Engineer: A tyrosine on a helix marks the site on our target, a DUF551 domain-containing protein. The target sequence is: MSEKRMVYAEDVIQRIRDLAPEILGGWYNPDMENELEQLVCVVENTPTAAARDAQRWRYTAEEPPKEEDGDCCGRVLIAHAGAHCAVATSLQYAKKNPEAVRVWMPLPKLPWEAEK

The starting minibinder is: NRFAKKFTKKIKKIIKDLIEEIEEIMEKDPGEALYKAKIFANDYKKFLLFQLKQKGLSDEDLKYISEKFNEVIESAKSAEELRDKLIEVLKEFQ

Predicted structure:
């Protein structure tokens, strides 16, 4: 798959609600509203593409960090080749040492940064 | 200097990269320059030691380098002093 189709979650939810009676026909009943709401919750709780993409490791040699990838202190999460743990440090160190810093990713946003 | 060429090359590169970053911090954020410079100096020290260990440097020599960095980091009272002391350390590996 070389290309992903983007949809709005609210549109998917509306289509699920609109089409459930047609698909189920005479079998649609009030007990199914609970199951329908559970399906809606699955859509609502699915992480956004941006959240998923922000949480992926990048190979430094192929995709070096840029200034906008750093936090307010210019840091990213890195892992050296052969390391067993990650550490937050200067994105400049990662840029200048691509042979040592195998992978990096942006730091997760803090909970209060993700709110509002 | 007391280290084989492969170790000296890595030590010099890491110290030079750190000096450059301290100079950038001093220009961009002079009010917090010492605080940020000490944090990053400690990070660079840890990364250098990790890489030197991977290259086979002995624990005794790793301790020597660690203590060199610690002395410089702890004694510096300004980002300029830290940079200058790191320049002096760099000369030891010429």

Analyst: All structures and binding effects here are computed, and none is measured. The starting binder has no reliably modelled position on the target, so its contacts are unknown.

Engineer: What about valine in place of the binder's Lys13, on helix 1, and tryptophan in place of Phe50, on helix 2?

Analyst: The pair is predicted to weaken binding. Placement stays uncertain, leaving no contacts to explain why.

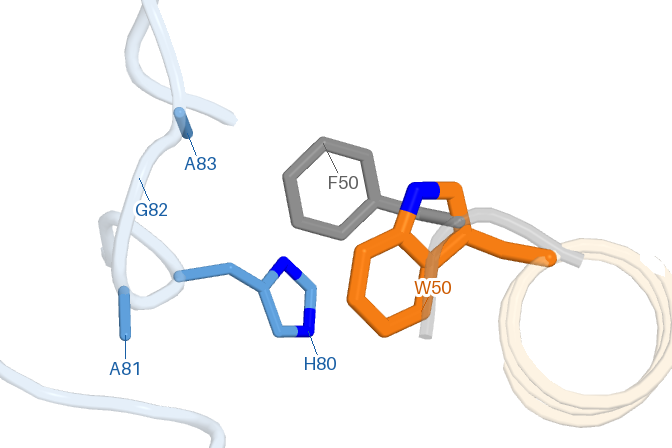
Tryptophan in place of Phe50 near target His80 and Ala83, with the old side chain gray, the new orange and target residues blue. The close-ups each come from a single predicted structure, whose polar contacts are dashed; some don't hold up in repeat predictions, and the text doesn't count them.

Engineer: And asparagine in place of Asp43 with histidine in place of Tyr44, both on helix 2?

Analyst: This design is predicted to impair binding, again without a trustworthy arrangement to interpret.

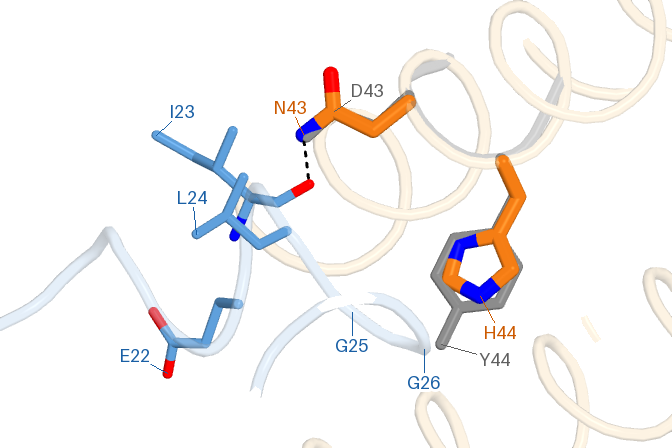
Asn43 and His44 near target Glu22 through Gly26, with the old binder laid onto the new pose.

Engineer: Suppose we have valine in place of Lys12, on helix 1, and glycine in place of Phe47, on helix 2?

Analyst: That is predicted to improve binding greatly, and becomes the incumbent, our best so far. The binder now takes a definite position. Val12 makes no lasting contact, while the Gly47 backbone hydrogen-bonds to target Tyr93. Removing the ring may let the helix approach closely, though neither substitution is tested alone.

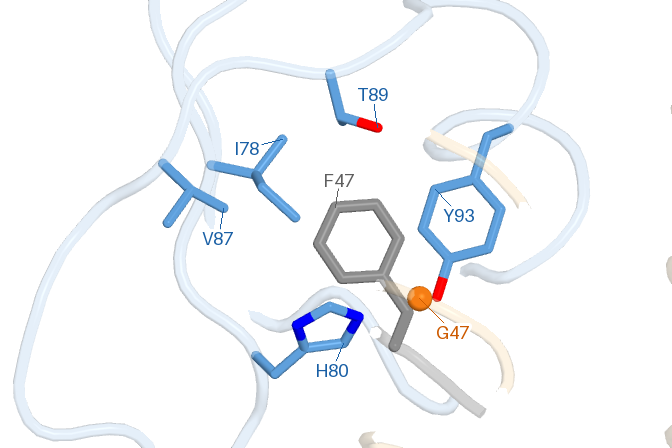
Glycine in place of Phe47 near target His80, Thr89 and Tyr93.

Engineer: Binder Lys36, on helix 2, rests against target Cys73. Asp43 salt-bridges to the target's Arg75, touches its Thr89 and hydrogen-bonds to its Ser90 backbone. What of asparagine in place of Lys36 and tyrosine in place of Asp43?

Analyst: They are predicted to weaken binding sharply, and the placement becomes unreliable. Losing the charge opposite Arg75 is a plausible cause.

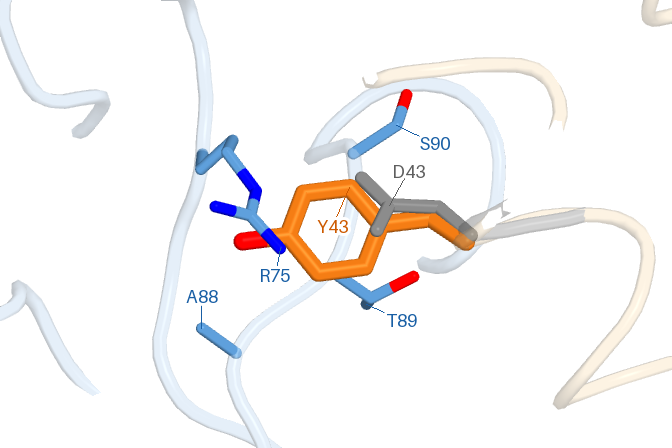
Tyrosine in place of Asp43 near target Arg75 and Ser90, laid onto the incumbent's pose.

Engineer: On binder helix 1, Lys13 hydrogen-bonds to the backbone of target Lys96, while Glu21 hydrogen-bonds to target Ser90 and touches Gln92. How about serine in place of Lys13 and glutamine in place of Glu21?

Analyst: Together they are predicted to impair binding badly. Ser13 loses steady contact, Gln21 keeps only Gln92, and binder Phe40 leaves target Arg75. Serine is probably too short, and the amide may be a poorer acceptor than the carboxylate.

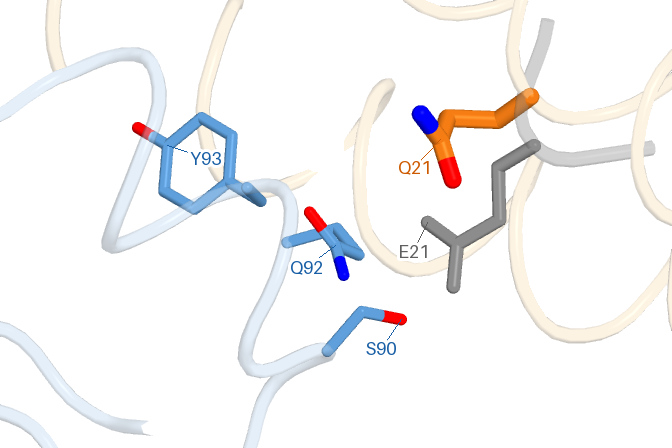
Glutamine in place of Glu21 near target Ser90 and Gln92.

Engineer: Binder Ile39, on helix 2, lies against target Arg75. What about glutamate in place of Ile39, with aspartate in place of Glu21, the partner of Ser90?

Analyst: The design is predicted to weaken binding greatly, with no dependable docking. Aspartate may fall short of Ser90, but either substitution could be responsible.

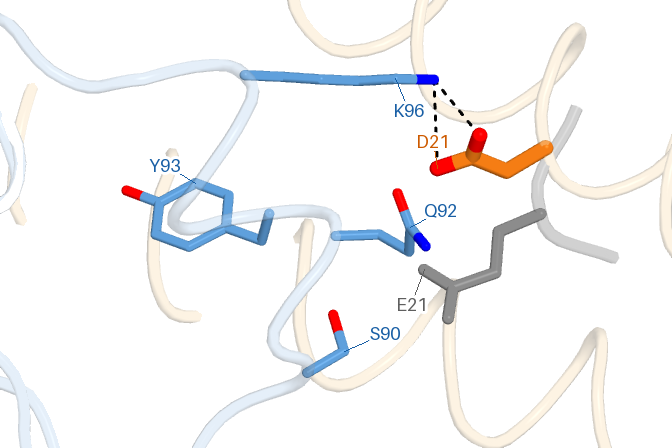
Aspartate in place of Glu21 near target Ser90 and Gln92.

Engineer: On binder helix 1, Ile14 touches target Tyr93 and Asp17 touches target Lys96. What happens with valine in place of Ile14 and glutamate in place of Asp17?

Analyst: Predicted binding is essentially unchanged, so the incumbent stays. Val14 only grazes target Asn97. Glu17 keeps Lys96 and hydrogen-bonds to Asn97, as binder Lys13 now does. Those bonds may offset the lost packing on Tyr93.

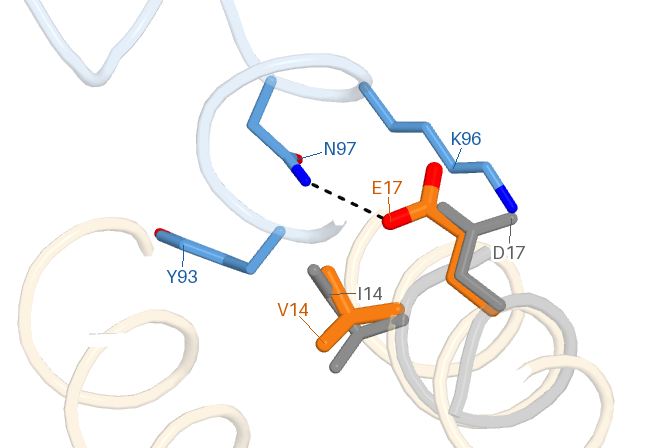
Val14 and Glu17 near target Tyr93, Lys96 and Asn97.

Engineer: Binder Tyr44 leans on target Tyr93 and hydrogen-bonds to its backbone. Consider aspartate in place of Tyr44, with serine in place of Asp43, the partner of Arg75.

Analyst: This is predicted to impair binding severely, and no clear arrangement survives. Giving up both the salt bridge and the aromatic contact probably costs too much.

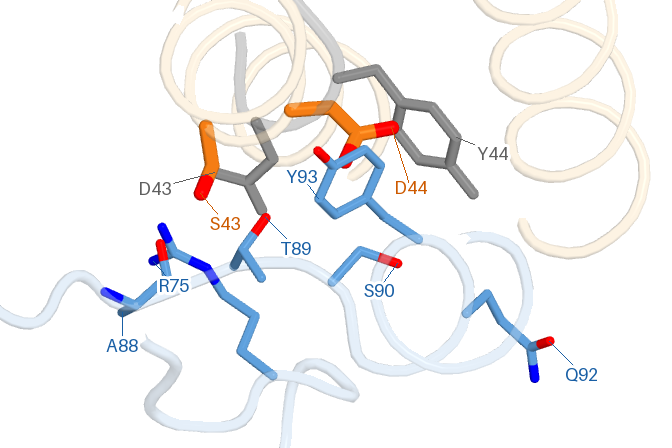
Ser43 and Asp44 near target Arg75 and Tyr93, laid onto the incumbent's pose.

Engineer: What about just serine in place of Ile39, which touches target Arg75?

Analyst: Binding is predicted to stay about level, and the substitution is not kept. Ser39 hydrogen-bonds to Arg75, including through its backbone, while binder Phe40 loses target Cys73 and Arg75. Polar contacts seem to compensate for packing.

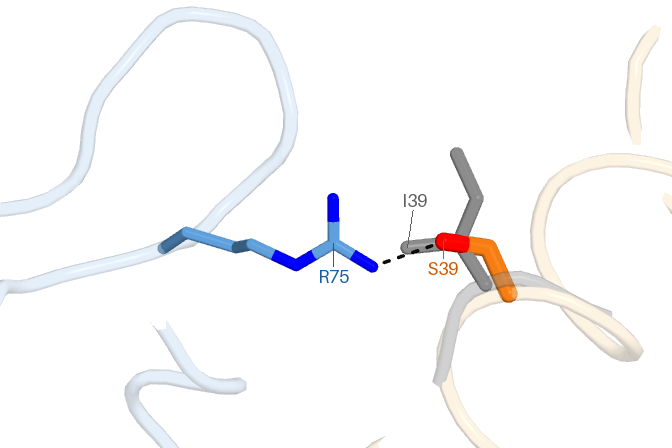
Serine in place of Ile39 beside target Arg75.

Engineer: And arginine in place of Ile39 with histidine in place of Tyr44, facing target Arg75 and Tyr93 respectively?

Analyst: The combination is predicted to weaken binding substantially, leaving the placement in doubt. The arginines may repel each other, and histidine offers Tyr93 a smaller ring.

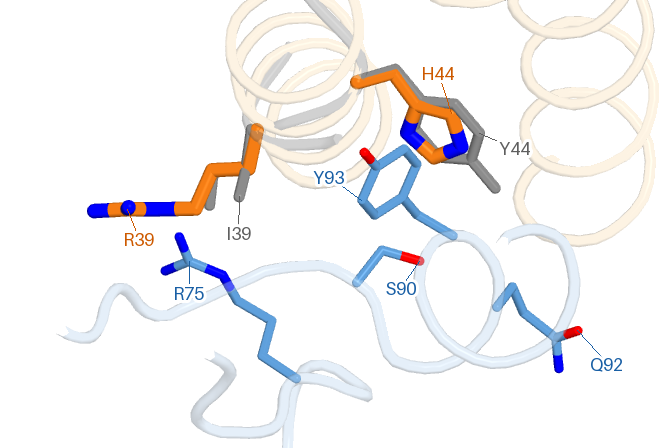
Arg39 and His44 near target Arg75 and Tyr93, laid onto the incumbent's pose.

Engineer: Take glutamine in place of Asp43 and tyrosine in place of Gly47, where the binder bonds to target Arg75 and Tyr93.

Analyst: These are predicted to impair binding greatly, with no settled position. Glutamine cannot form the salt bridge, and a ring at 47 probably crowds the target.

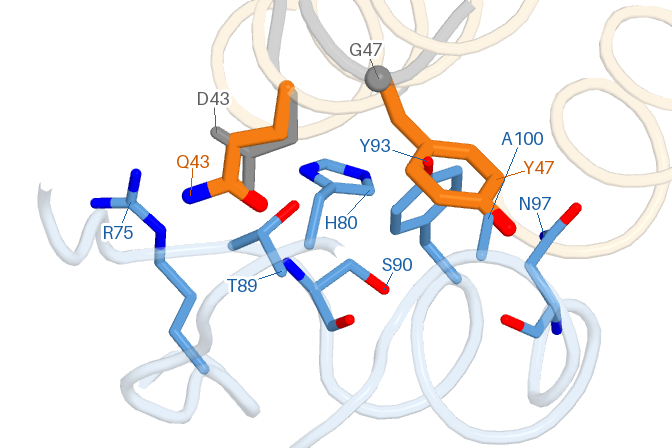
Gln43 and Tyr47 near target Arg75, His80 and Tyr93, laid onto the incumbent's pose.

Engineer: How does tryptophan in place of Tyr44, the neighbor of target Tyr93, fare alone?

Analyst: It is predicted to strengthen binding and becomes the incumbent. The backbone hydrogen bond goes, but Trp44 spreads across target Gln92, Tyr93 and Lys96. Broader packing apparently outweighs that bond.

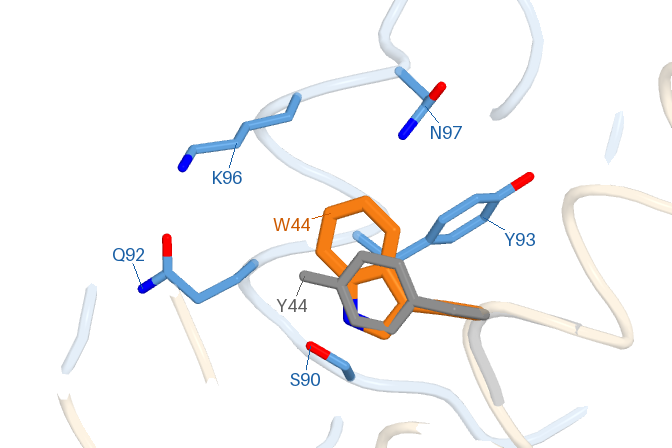
Tryptophan in place of Tyr44 near target Gln92, Tyr93 and Lys96.

Engineer: On binder helix 2, Phe40 touches target Cys73, Arg75 and Ser90, while Lys46 has no persistent partner. What of tryptophan in place of Phe40 and glutamate in place of Lys46?

Analyst: The pair is predicted to improve binding, and both carry forward. Trp40 keeps Ser90 and hydrogen-bonds to the Cys73 backbone, while Glu46 has no steady contact. The indole's donor, which phenylalanine lacks, may help, but the credit cannot be separated.

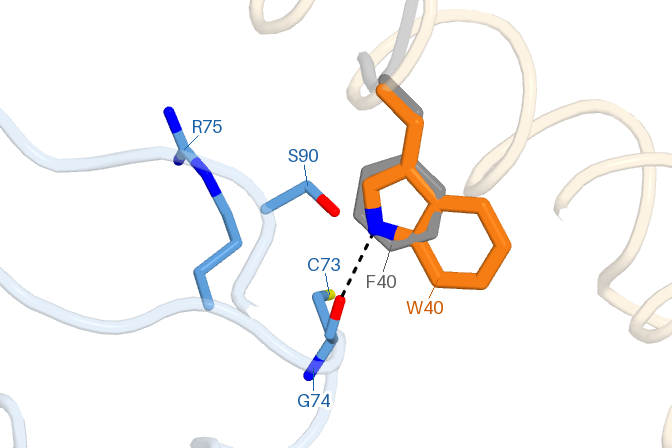
Tryptophan in place of Phe40 near target Cys73, Arg75 and Ser90.

Engineer: Thr8, on binder helix 1, has no regular contact, and Gln54, on helix 2, brushes target Ala81 and Gly82. What about isoleucine in place of Thr8 and alanine in place of Gln54?

Analyst: No real change in binding is predicted, so the incumbent stands. Neither new residue holds a contact, suggesting both positions are peripheral.

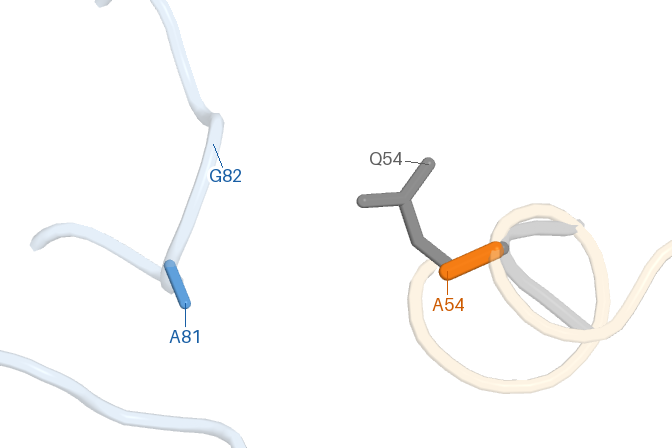
Alanine in place of Gln54 near target Ala81 and Gly82.

Engineer: Binder Phe50 sits against target His80 and Ala83. Suppose leucine in place of Phe50, with phenylalanine in place of Lys13, which bonds to the backbone of target Lys96?

Analyst: That is predicted to weaken binding markedly, and the docking turns uncertain. Phenylalanine lacks lysine's donor, and leucine may fit His80 less well than a flat ring.

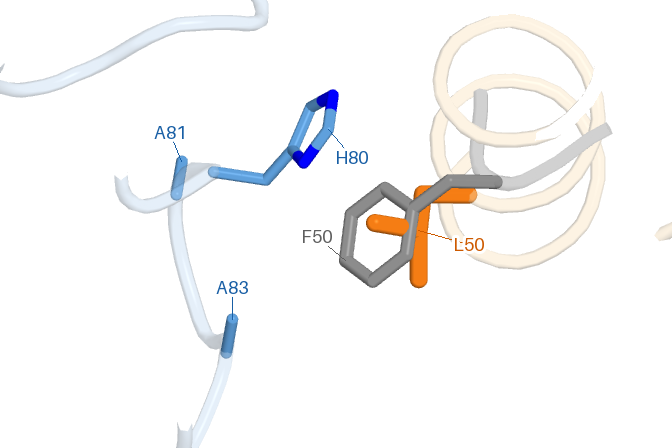
Leucine in place of Phe50 near target His80 and Ala83.

Engineer: And leucine in place of Phe50 again, with asparagine in place of Asp43, opposite target Arg75?

Analyst: This too is predicted to impair binding heavily, without a credible placement. Asparagine keeps the shape but drops the charge, although the leucine could also explain the result.

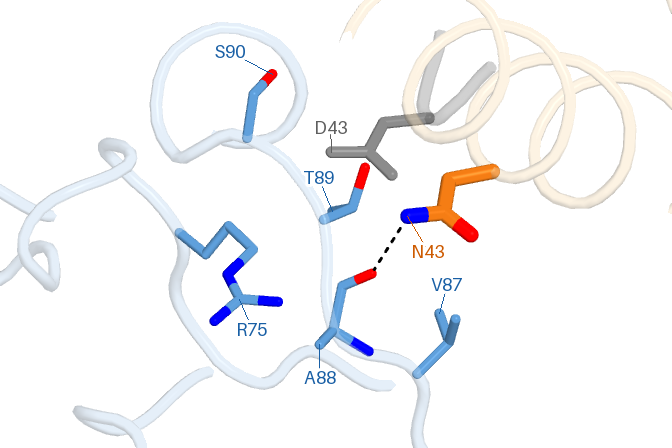
Asparagine in place of Asp43 near target Arg75 and Ser90.

Engineer: Lys28, on binder helix 1, salt-bridges to target Glu67, as Asp43 does to Arg75. What about tyrosine in place of each?

Analyst: The design is predicted to weaken binding greatly. Tyr28 finds no steady partner, while Tyr43 lies on target Arg75, Ala88, Thr89 and Ser90. Binder Trp40 trades its Cys73 bond for one to Ser90 and touches Arg75, which Ile39 leaves. The new packing apparently cannot replace the salt bridges.

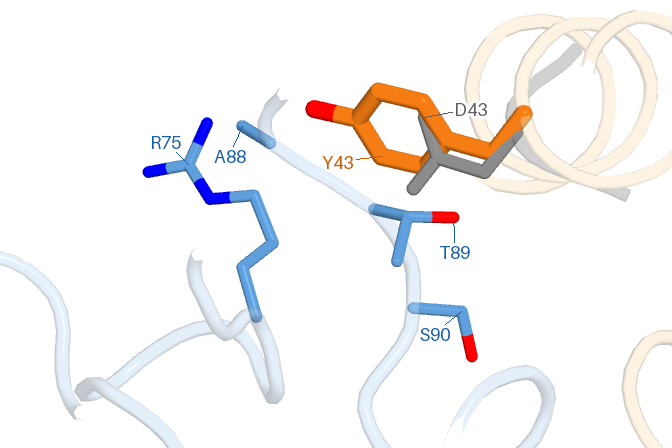
Tyrosine in place of Asp43 near target Arg75, Ala88, Thr89 and Ser90.

Engineer: What about serine in place of Gly47, whose backbone bonds to target Tyr93?

Analyst: That substitution alone is predicted to impair binding severely, and the binder loses its defined position. Even a small side chain seems to have no room there.

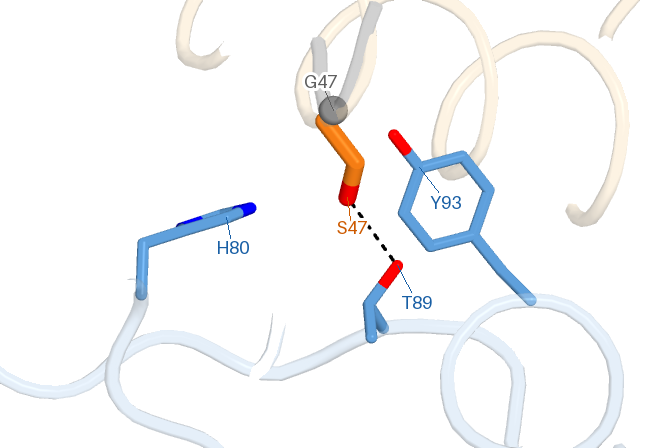
Serine in place of Gly47 near target His80, Thr89 and Tyr93.

Engineer: Which design comes out best?

Analyst: The one carrying Val12, Trp40, Trp44, Glu46 and Gly47, which is predicted to bind far better than the start: NRFAKKFTKKIVKIIKDLIEEIEEIMEKDPGEALYKAKIWANDWKEGLLFQLKQKGLSDEDLKYISEKFNEVIESAKSAEELRDKLIEVLKEFQ

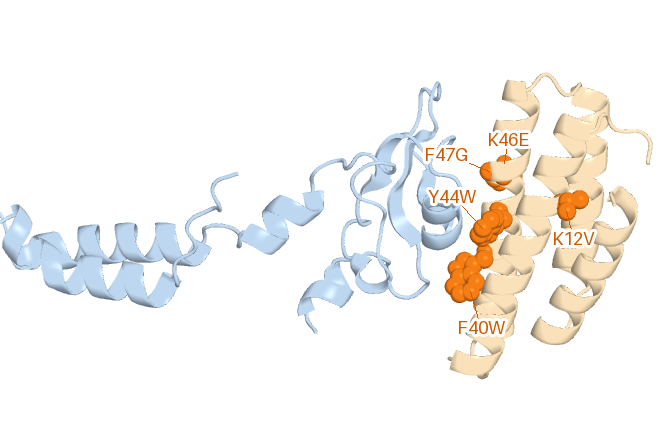
The final complex, target pale blue and binder pale orange, with side chains that differ from the start as orange spheres.

Engineer: So what does this target want?

Analyst: On binder helix 2, the predictions favor glycine at 47 against target Tyr93, and tryptophan at 44 across Gln92, Tyr93 and Lys96. Evidence from paired substitutions also favors aspartate at 43 for target Arg75, tryptophan at 40 for the Cys73 backbone, and phenylalanine at 50 for His80. On helix 1, it supports long, charged side chains: Lys13, Glu21 and Lys28, reaching the target's Lys96 backbone, Ser90 and Glu67. Position 39 tolerates isoleucine or serine, and 8 and 54 appear flexible. The predictions argue against a side chain at 47 and, less directly, against neutralizing 43, shrinking 44 or putting a charge at 39.